The nanobody covered a surface of an EsaB/YukD family protein from Lachnospiraceae made up of a helix, a neighbouring strand and the loop after the helix. Acidic side chains lay there beside exposed hydrophobic ones. All structures and binding effects described here were computed estimates and would need confirming by experiment.

Target sequence, possibly one domain of the protein: MILVDIYIPSVDKNYDFQVNENISVDNLTMEISEMIGNETKSGKIRETEDFMLCSLDQNKVLKKYNTLKDCGIKNGSRLMLV

Starting nanobody: QVQLVESGGGSVQAGGSLRLSCAASGRTDSIYTMAWFRQAPGKERENVAVILLSGGTIYYAESVKGRFTISRDNAKNTVYLQMNSLKPEDTAVYYCAARVGSYGSAIDSSYYDYWGQGTQVTVSS

In silico complex, binder last:
């Protein structure tokens, strides 16, 4: 388990999550969306393929089928979900 | 139908520790999220900790971060809350909750489908 800080611009808020470093980027993206809220104004659920997980430390979009460990994400990493 | 039973509540002195358990029974294969909430007298129910059961992502309320640990027994439908460094402000009824869908927010109590009856935690100074 590693501690990551995730900025989510849609709600303009930072969250600390404890996550498994072997989780894939796409699965983590889904879980963060479900943690904070995934309903649009029209009541539709935003799909995980609509989100990108970015590393603020590496200044790049993370590949969605890689694990966080494969992407070099570790304790204290700063991420953004868009 | 899911039933949740909390256990492990009680009275301790400030600085002490307690471990709460929440056993889920019934149709537990549809449970997506489990969480602990608490309600102190005269206050609204508030989130304490959340665990997503598929990937294991965890959230803690700021007031308990570093002191409380949520965990799951992989072999059982049981979730634990290890509470260390307890303060009088932690005095509340603690509720286990389960959410079967992924709709809404796992931090928001209004999206939880099943609730236990609660267990009292009292921390004396």
């Amino acid at each position: 388990m590693i501690l990551v800080d995730i900025y989510i611009p849609s709600v303009d808020k930072n969250y600390d999550f404890q996550v498994n470093e072997n989780i894939s980027v796409d699965n983590l993206t889904m879980e963060i969306s479900e943690m904070i809220g995934n309903e649009t104004k029209s009541g539709k659920i935003r799909e995980t393929e609509d989100f990108m997980l970015c590393s603020l430390d590496q200044n790049k979009v993370l590949k969605k089928y890689n694990t966080l460990k494969d992407c070099g994400i570790k304790n204290g990493s700063r991420l953004m979900l868009v | 139908q899911v039933q949740l039973v909390e256990s492990g509540g009680g009275s301790v002195q400030a600085g002490g520790s307690l471990r709460l358990s929440c056993a889920a029974s019934g149709r537990t294969d549809s449970i997506y999220t489990m969480a602990w909430f608490r309600q102190a007298p005269g206050k609204e129910r508030e989130n304490v900790a959340v665990i997503l059961l598929s990937g294991g992502t965890i959230y803690y309320a700021e007031s308990v971060k570093g002191r409380f640990t949520i965990s799951r027994d992989n072999a059982k439908n049981t979730v634990y809350l290890q509470m260390n460094s307890l303060k009088p402000e932690d005095t509340a009824v603690y509720y286990c909750a389960a959410r079967v869908g992924s709709y809404g927010s796992a931090i928001d109590s209004s999206y939880y489908d099943y609730w236990g009856q609660g267990t009292q935690v009292t921390v004396s100074s």

Residues were numbered sequentially along each chain, not by an antibody scheme. In the starting design, the binder's CDR2 lay against target Phe17, Gln18, Glu31 and Met35, while CDR3 ran from target Glu34 and Met35 to Asn38, Glu39 and Ile45. Tyr32 of CDR1 contacted target Glu34, and framework Lys65 formed a salt bridge with target Asp16. Every mutation was made in the binder, on the running best.

The first mutant changed Ser54 to Ala in CDR2, removing a hydroxyl that hydrogen-bonded to target Glu31. It was predicted to bind more avidly than the starting design and became the running best. Ala54 only grazed Glu31. The lost bond may have been worth little, since exposed polar groups can bond to water instead.

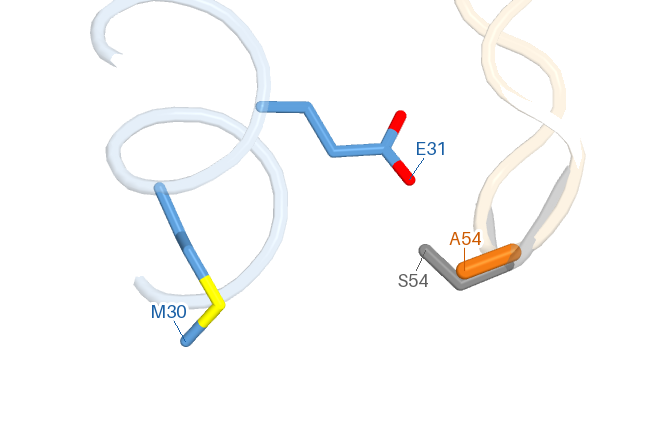
Ser54 to Ala near target Met30 and Glu31, with the old side chain gray, the new one orange and target residues blue. The close-ups each come from a single predicted structure, whose polar contacts are dashed; the discussion ignores those that don't recur across predictions.

Gly55 to Ile placed a branched side chain at a CDR2 position whose backbone hydrogen-bonded to target Glu31. This mutant fell far short of the running best in predicted binding. No reliable pose emerged, possibly because isoleucine crowded the helix or restricted the loop's backbone.

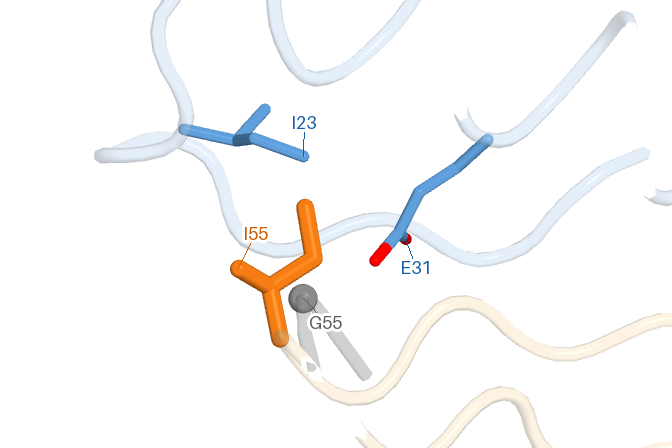
Gly55 to Ile, laid onto the earlier pose, with target Ile23 and Glu31.

Tyr111 to Asn shortened a CDR3 residue that just brushed target Glu39. Predicted binding was about the same, and the mutation was not kept. Asn111 made no lasting contact. Binder Ser105 gained packing on target Ile36, while Tyr103 lost its packing on Glu39 and Ile107 its backbone bond to Met35. Position 111 appeared peripheral.

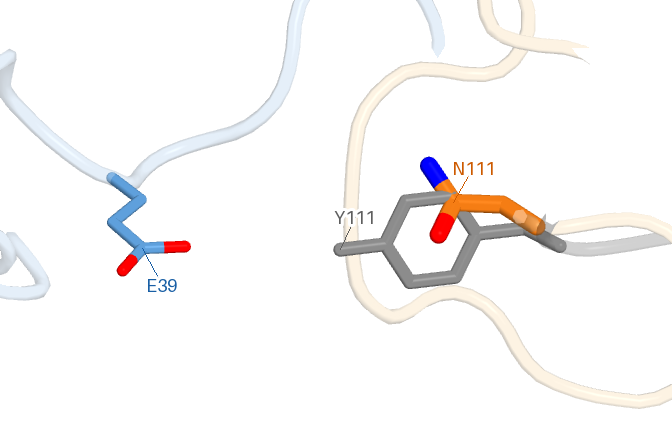
Tyr111 to Asn beside target Glu39.

Gly55 to Gln put a flexible, polar side chain at the backbone contact with target Glu31. The mutant was expected to bind far less avidly than the running best. The complex again could not be placed with confidence, suggesting that the trouble went beyond isoleucine's branching or hydrophobicity.

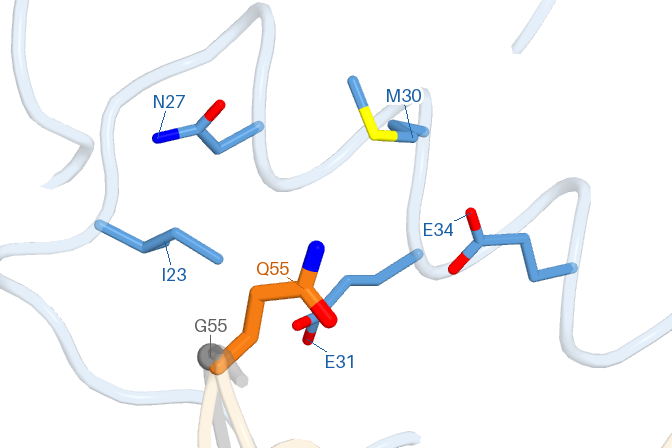
Gly55 to Gln, laid onto the earlier pose, with target Ile23, Asn27, Met30, Glu31 and Glu34.

Gly55 to Tyr introduced an aromatic ring at the same Glu31 contact. In the model, this mutant greatly underperformed the running best. The binder shifted, and Tyr55 found no stable partner. Binder Thr57 lost its backbone bond to target Glu31, and Ile58 and Tyr103 came off Met1 and Glu39, respectively. The original fit seemed to depend on glycine's small size or backbone freedom.

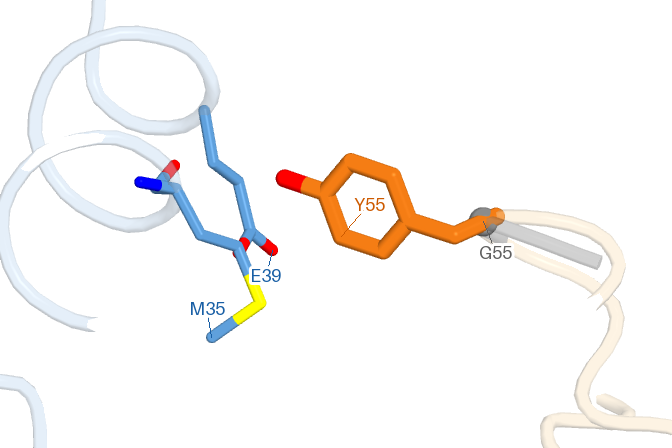
Gly55 to Tyr with target Met35 and Glu39, the old binder laid onto the new pose.

The next mutant combined Tyr32 to Phe with Tyr103 to Ile. In the running best, Tyr32 had no persistent contact, while Tyr103 of CDR3 packed on target Glu39. Predicted binding was far worse. The pose moved, neither new residue held the target, and binder Ser102 left Glu34. Isoleucine may have suited the acidic loop poorly, but the mutations were not tested separately.

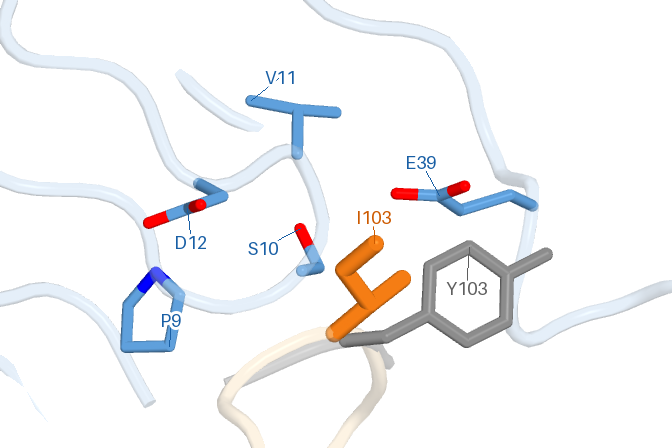
Tyr103 to Ile with target Pro9, Ser10, Val11, Asp12 and Glu39, the old binder laid onto the new pose.

Gly55 to Arg was paired with Ile58 to Val in CDR2. Gly55 bonded to target Glu31, while Ile58 packed on Met1 and shared a backbone hydrogen bond with Gln18. The mutant was likely to bind far less avidly than the running best, and its pose was uncertain. The result matched the other Gly55 replacements despite arginine's complementary charge, although the shorter Val58 may have contributed.

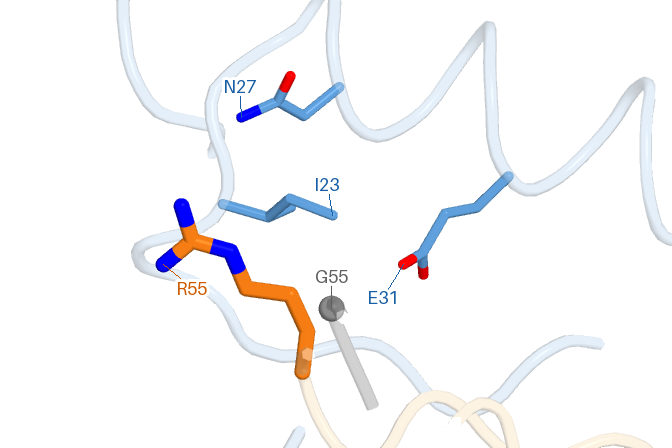
Gly55 to Arg, laid onto the earlier pose, with target Ile23, Asn27 and Glu31.

Ile107 to Thr and Tyr111 to Asp were made together in CDR3. Ile107 packed on target Met35 and bonded to its backbone, whereas Tyr111 lightly touched Glu39. Computed binding fell far below that of the running best, with no dependable pose. Reduced hydrophobic cover for Met35 and a negative charge near Glu39 were both plausible causes.

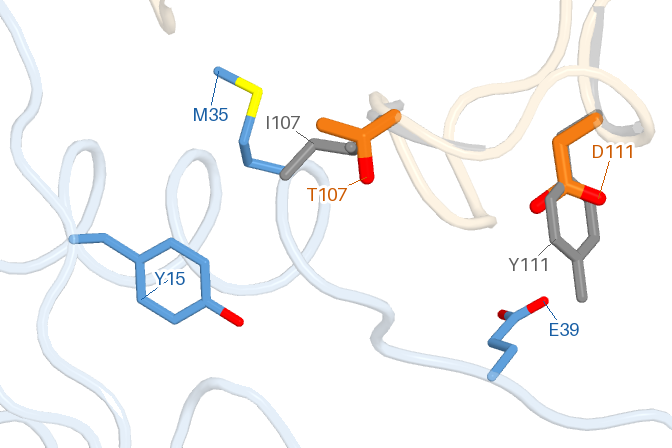
Ile107 to Thr and Tyr111 to Asp, laid onto the earlier pose, with target Tyr15, Met35 and Glu39.

Another mutant carried Thr57 to Asn and Ser105 to Met. Thr57 of CDR2 packed on target Phe17 and Glu31 and bonded to the latter through side chain and backbone; Ser105 of CDR3 hydrogen-bonded to the Met35 backbone. Predicted binding was far worse, and no convincing complex formed. Each mutation removed a small, hydrogen-bonding hydroxyl, so either could have been responsible.

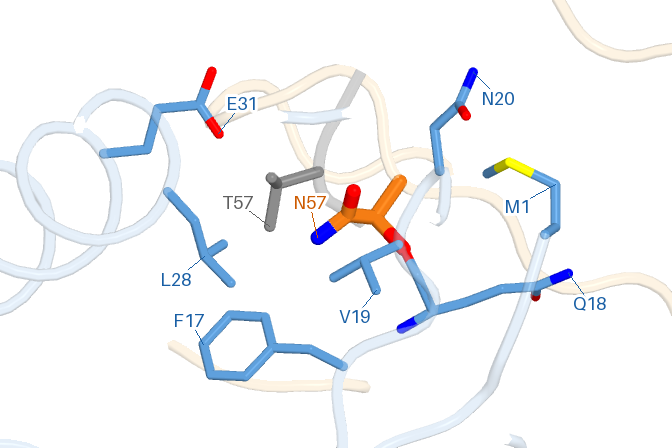
Thr57 to Asn with target Met1, Phe17, Gln18, Val19, Asn20, Leu28 and Glu31.

Leu52 to Tyr was combined with Ser102 to Thr. Leu52 of CDR2 rested on target Glu31 and Met35, and Ser102 of CDR3 on Glu34. The mutant was predicted to bind far less avidly than the running best. Tyr52 added packing and a hydrogen bond with target Glu34, and the Thr102 backbone bonded to Asn38. However, binder Thr57 lost its backbone bond to Glu31 and Ile107 its packing on Met35. The larger ring may have displaced these neighbours.

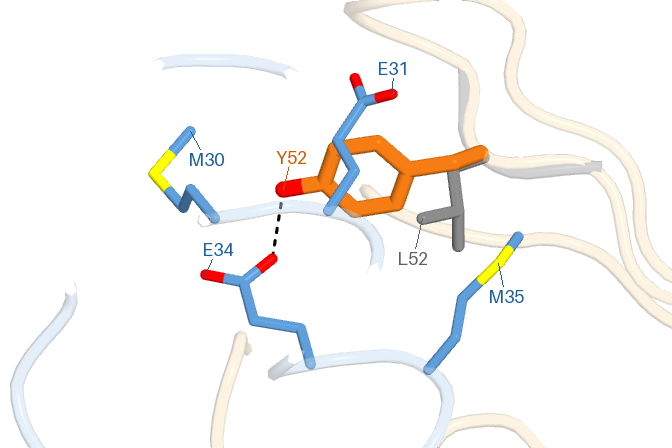
Leu52 to Tyr with target Met30, Glu31, Glu34 and Met35.

Ser102 to Thr was then paired with Tyr32 to Lys, replacing the serine on target Glu34 and a tyrosine without lasting contacts. This mutant outperformed the running best in predicted binding, and both mutations were carried forward. Thr102 packed on Glu34 and again bonded to Asn38 through its backbone. Lys32 held no target residue but may have complemented the acidic surface from a distance. Neither could be credited alone, though the result implicated Tyr52 in the preceding loss.

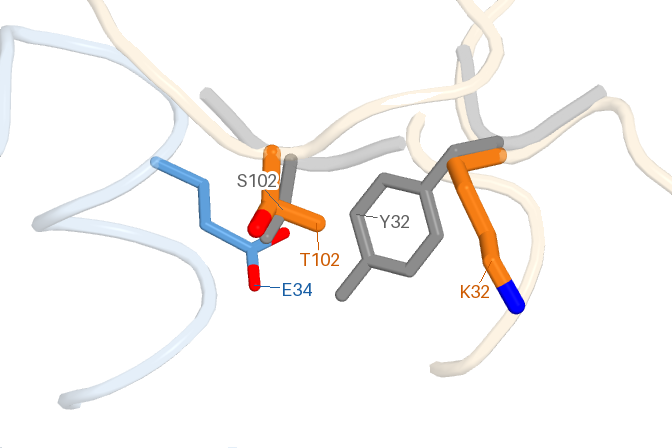
Ser102 to Thr and Tyr32 to Lys, with target Glu34.

Ser105 to Phe replaced the hydroxyl bonded to the target's Met35 backbone with a ring. Predicted binding was far worse. Phe105 packed on target Ile36, but the hydroxyl's bond disappeared, as did those from binder Arg99, Thr102 and Tyr103 to the Glu34 backbone, Asn38 and Glu39, respectively. As with the earlier methionine, a large nonpolar residue probably fitted poorly here.

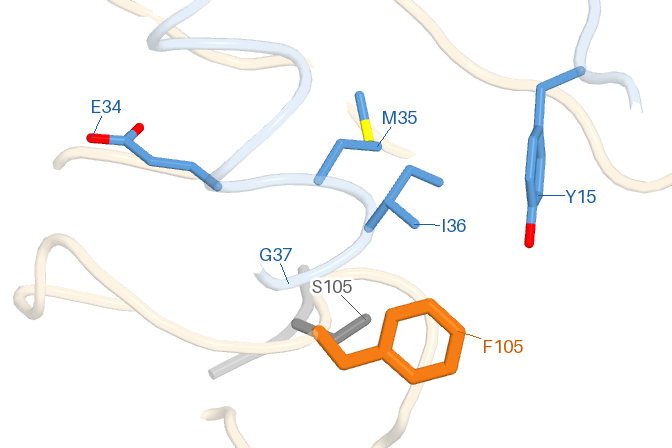
Ser105 to Phe with target Tyr15, Glu34, Met35, Ile36 and Gly37.

Val50 to Leu lengthened a CDR2 side chain that packed on target Met35. The mutant was expected to bind far less avidly than the running best. Leu50 contacted target Leu3 instead, while binder Leu52 came off Met35 and Gly104 lost its bond to the Asn38 backbone. The packing around Met35 apparently had little room to spare.

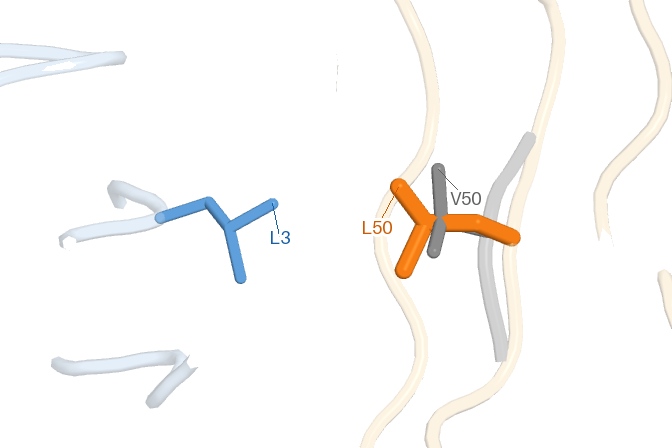
Val50 to Leu with target Leu3, the old binder laid onto the new pose.

Tyr103 to Lys altered a residue that hydrogen-bonded to target Glu39 and packed on Glu39 and Ile45. This mutant surpassed the running best in computed binding and replaced it. Lys103 kept the packing and bonded to the target's Gly43 backbone. Binder Arg99 traded its backbone contact with Glu34 for a salt bridge, and Leu52 also packed on Glu34. Lysine probably suited this acidic loop by combining a long hydrocarbon stem with a charged donor, which isoleucine had lacked.

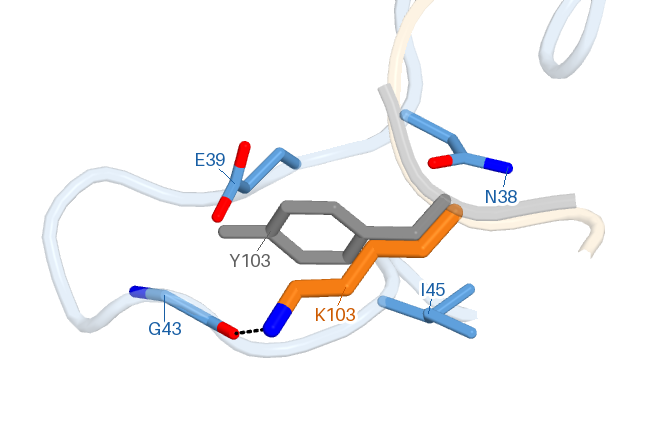
Tyr103 to Lys with target Asn38, Glu39, Gly43 and Ile45.

Ile58 to Thr changed the residue that packed on target Met1 and paired with the Gln18 backbone. Predicted binding was far worse. Thr58 kept the backbone bond but lost Met1, and the binder's Arg99 salt bridge and Thr57 backbone bond to Glu31 also disappeared. Isoleucine's hydrophobic bulk may have steadied this edge of the interface.

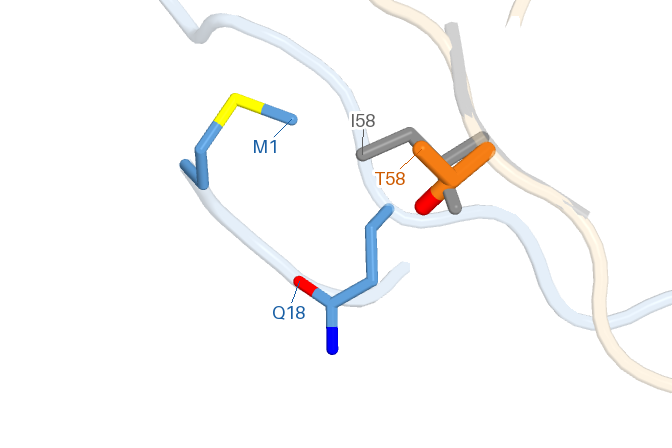
Ile58 to Thr with target Met1 and Gln18.

Thr102 to His and Ala106 to Lys were combined in CDR3. Thr102 contacted target Glu34 and Asn38, while Ala106 packed on Met35 and bonded to the Glu34 and Met35 backbones. The mutant was likely to bind far less avidly than the running best. Lys106 still engaged both residues, but His102 scarcely reached Glu34, the Arg99 salt bridge broke, and binder Glu62 approached the like-charged target Asp16. Either larger side chain may have unseated the loop.

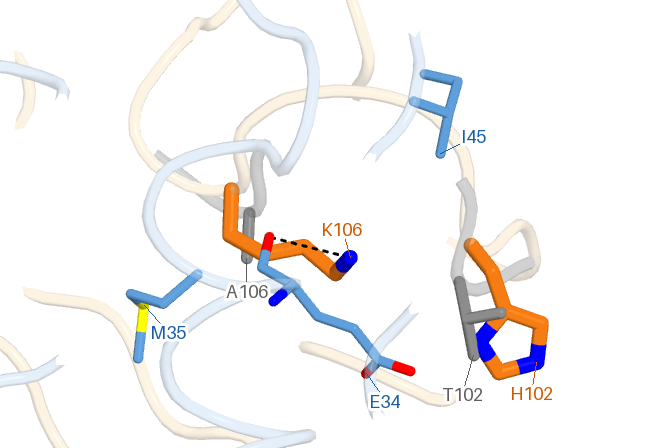
Ala106 to Lys and Thr102 to His, with target Glu34, Met35 and Ile45.

Arg99 to Glu reversed the charge of the CDR3 residue salt-bridged to target Glu34. This mutant underperformed the running best in predicted binding and was dropped. Glu99 made no stable contact, and binder Leu52, Thr102 and Lys103 lost contacts with Glu34, Asn38 and Glu39, respectively. New packing on target Tyr15 and Ile36 evidently did not offset the lost bridge and probable repulsion.

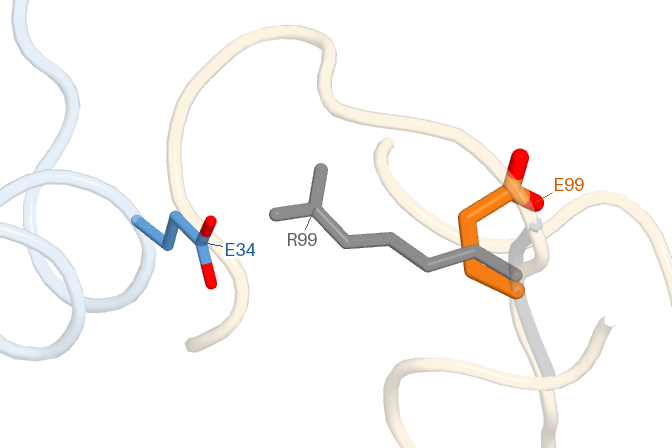
Arg99 to Glu with target Glu34.

The best design overall carried Tyr32 to Lys, Ser54 to Ala, Ser102 to Thr and Tyr103 to Lys. It was predicted to bind far better than the starting nanobody, with a confidently modelled interface.

Final nanobody: QVQLVESGGGSVQAGGSLRLSCAASGRTDSIKTMAWFRQAPGKERENVAVILLAGGTIYYAESVKGRFTISRDNAKNTVYLQMNSLKPEDTAVYYCAARVGTKGSAIDSSYYDYWGQGTQVTVSS

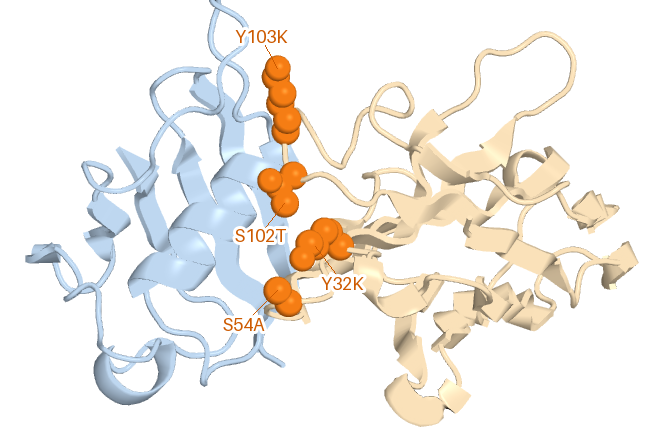
The final complex, with the target pale blue, the binder pale orange and side chains that differ from the start as orange spheres.

Overall, the predictions favored compact hydrophobic packing around target Met35, supplied by binder Val50, Leu52, Ala106 and Ile107 alongside Tyr59. In CDR2, they favored Gly55 and Thr57 against target Glu31, alanine at 54, and Ile58 over Met1. In CDR3, they favored a small hydroxyl at 105 for the Met35 backbone and basic residues facing the acidic surface, with Arg99 at Glu34 and Lys103 along Glu39 and Ile45. Thr102 and Lys32 were supported only as a pair. The changes to avoid were any of the tested side chains at 55, added bulk at 50, 105 and probably 52, a small polar residue at 58, and negative charge facing Glu34.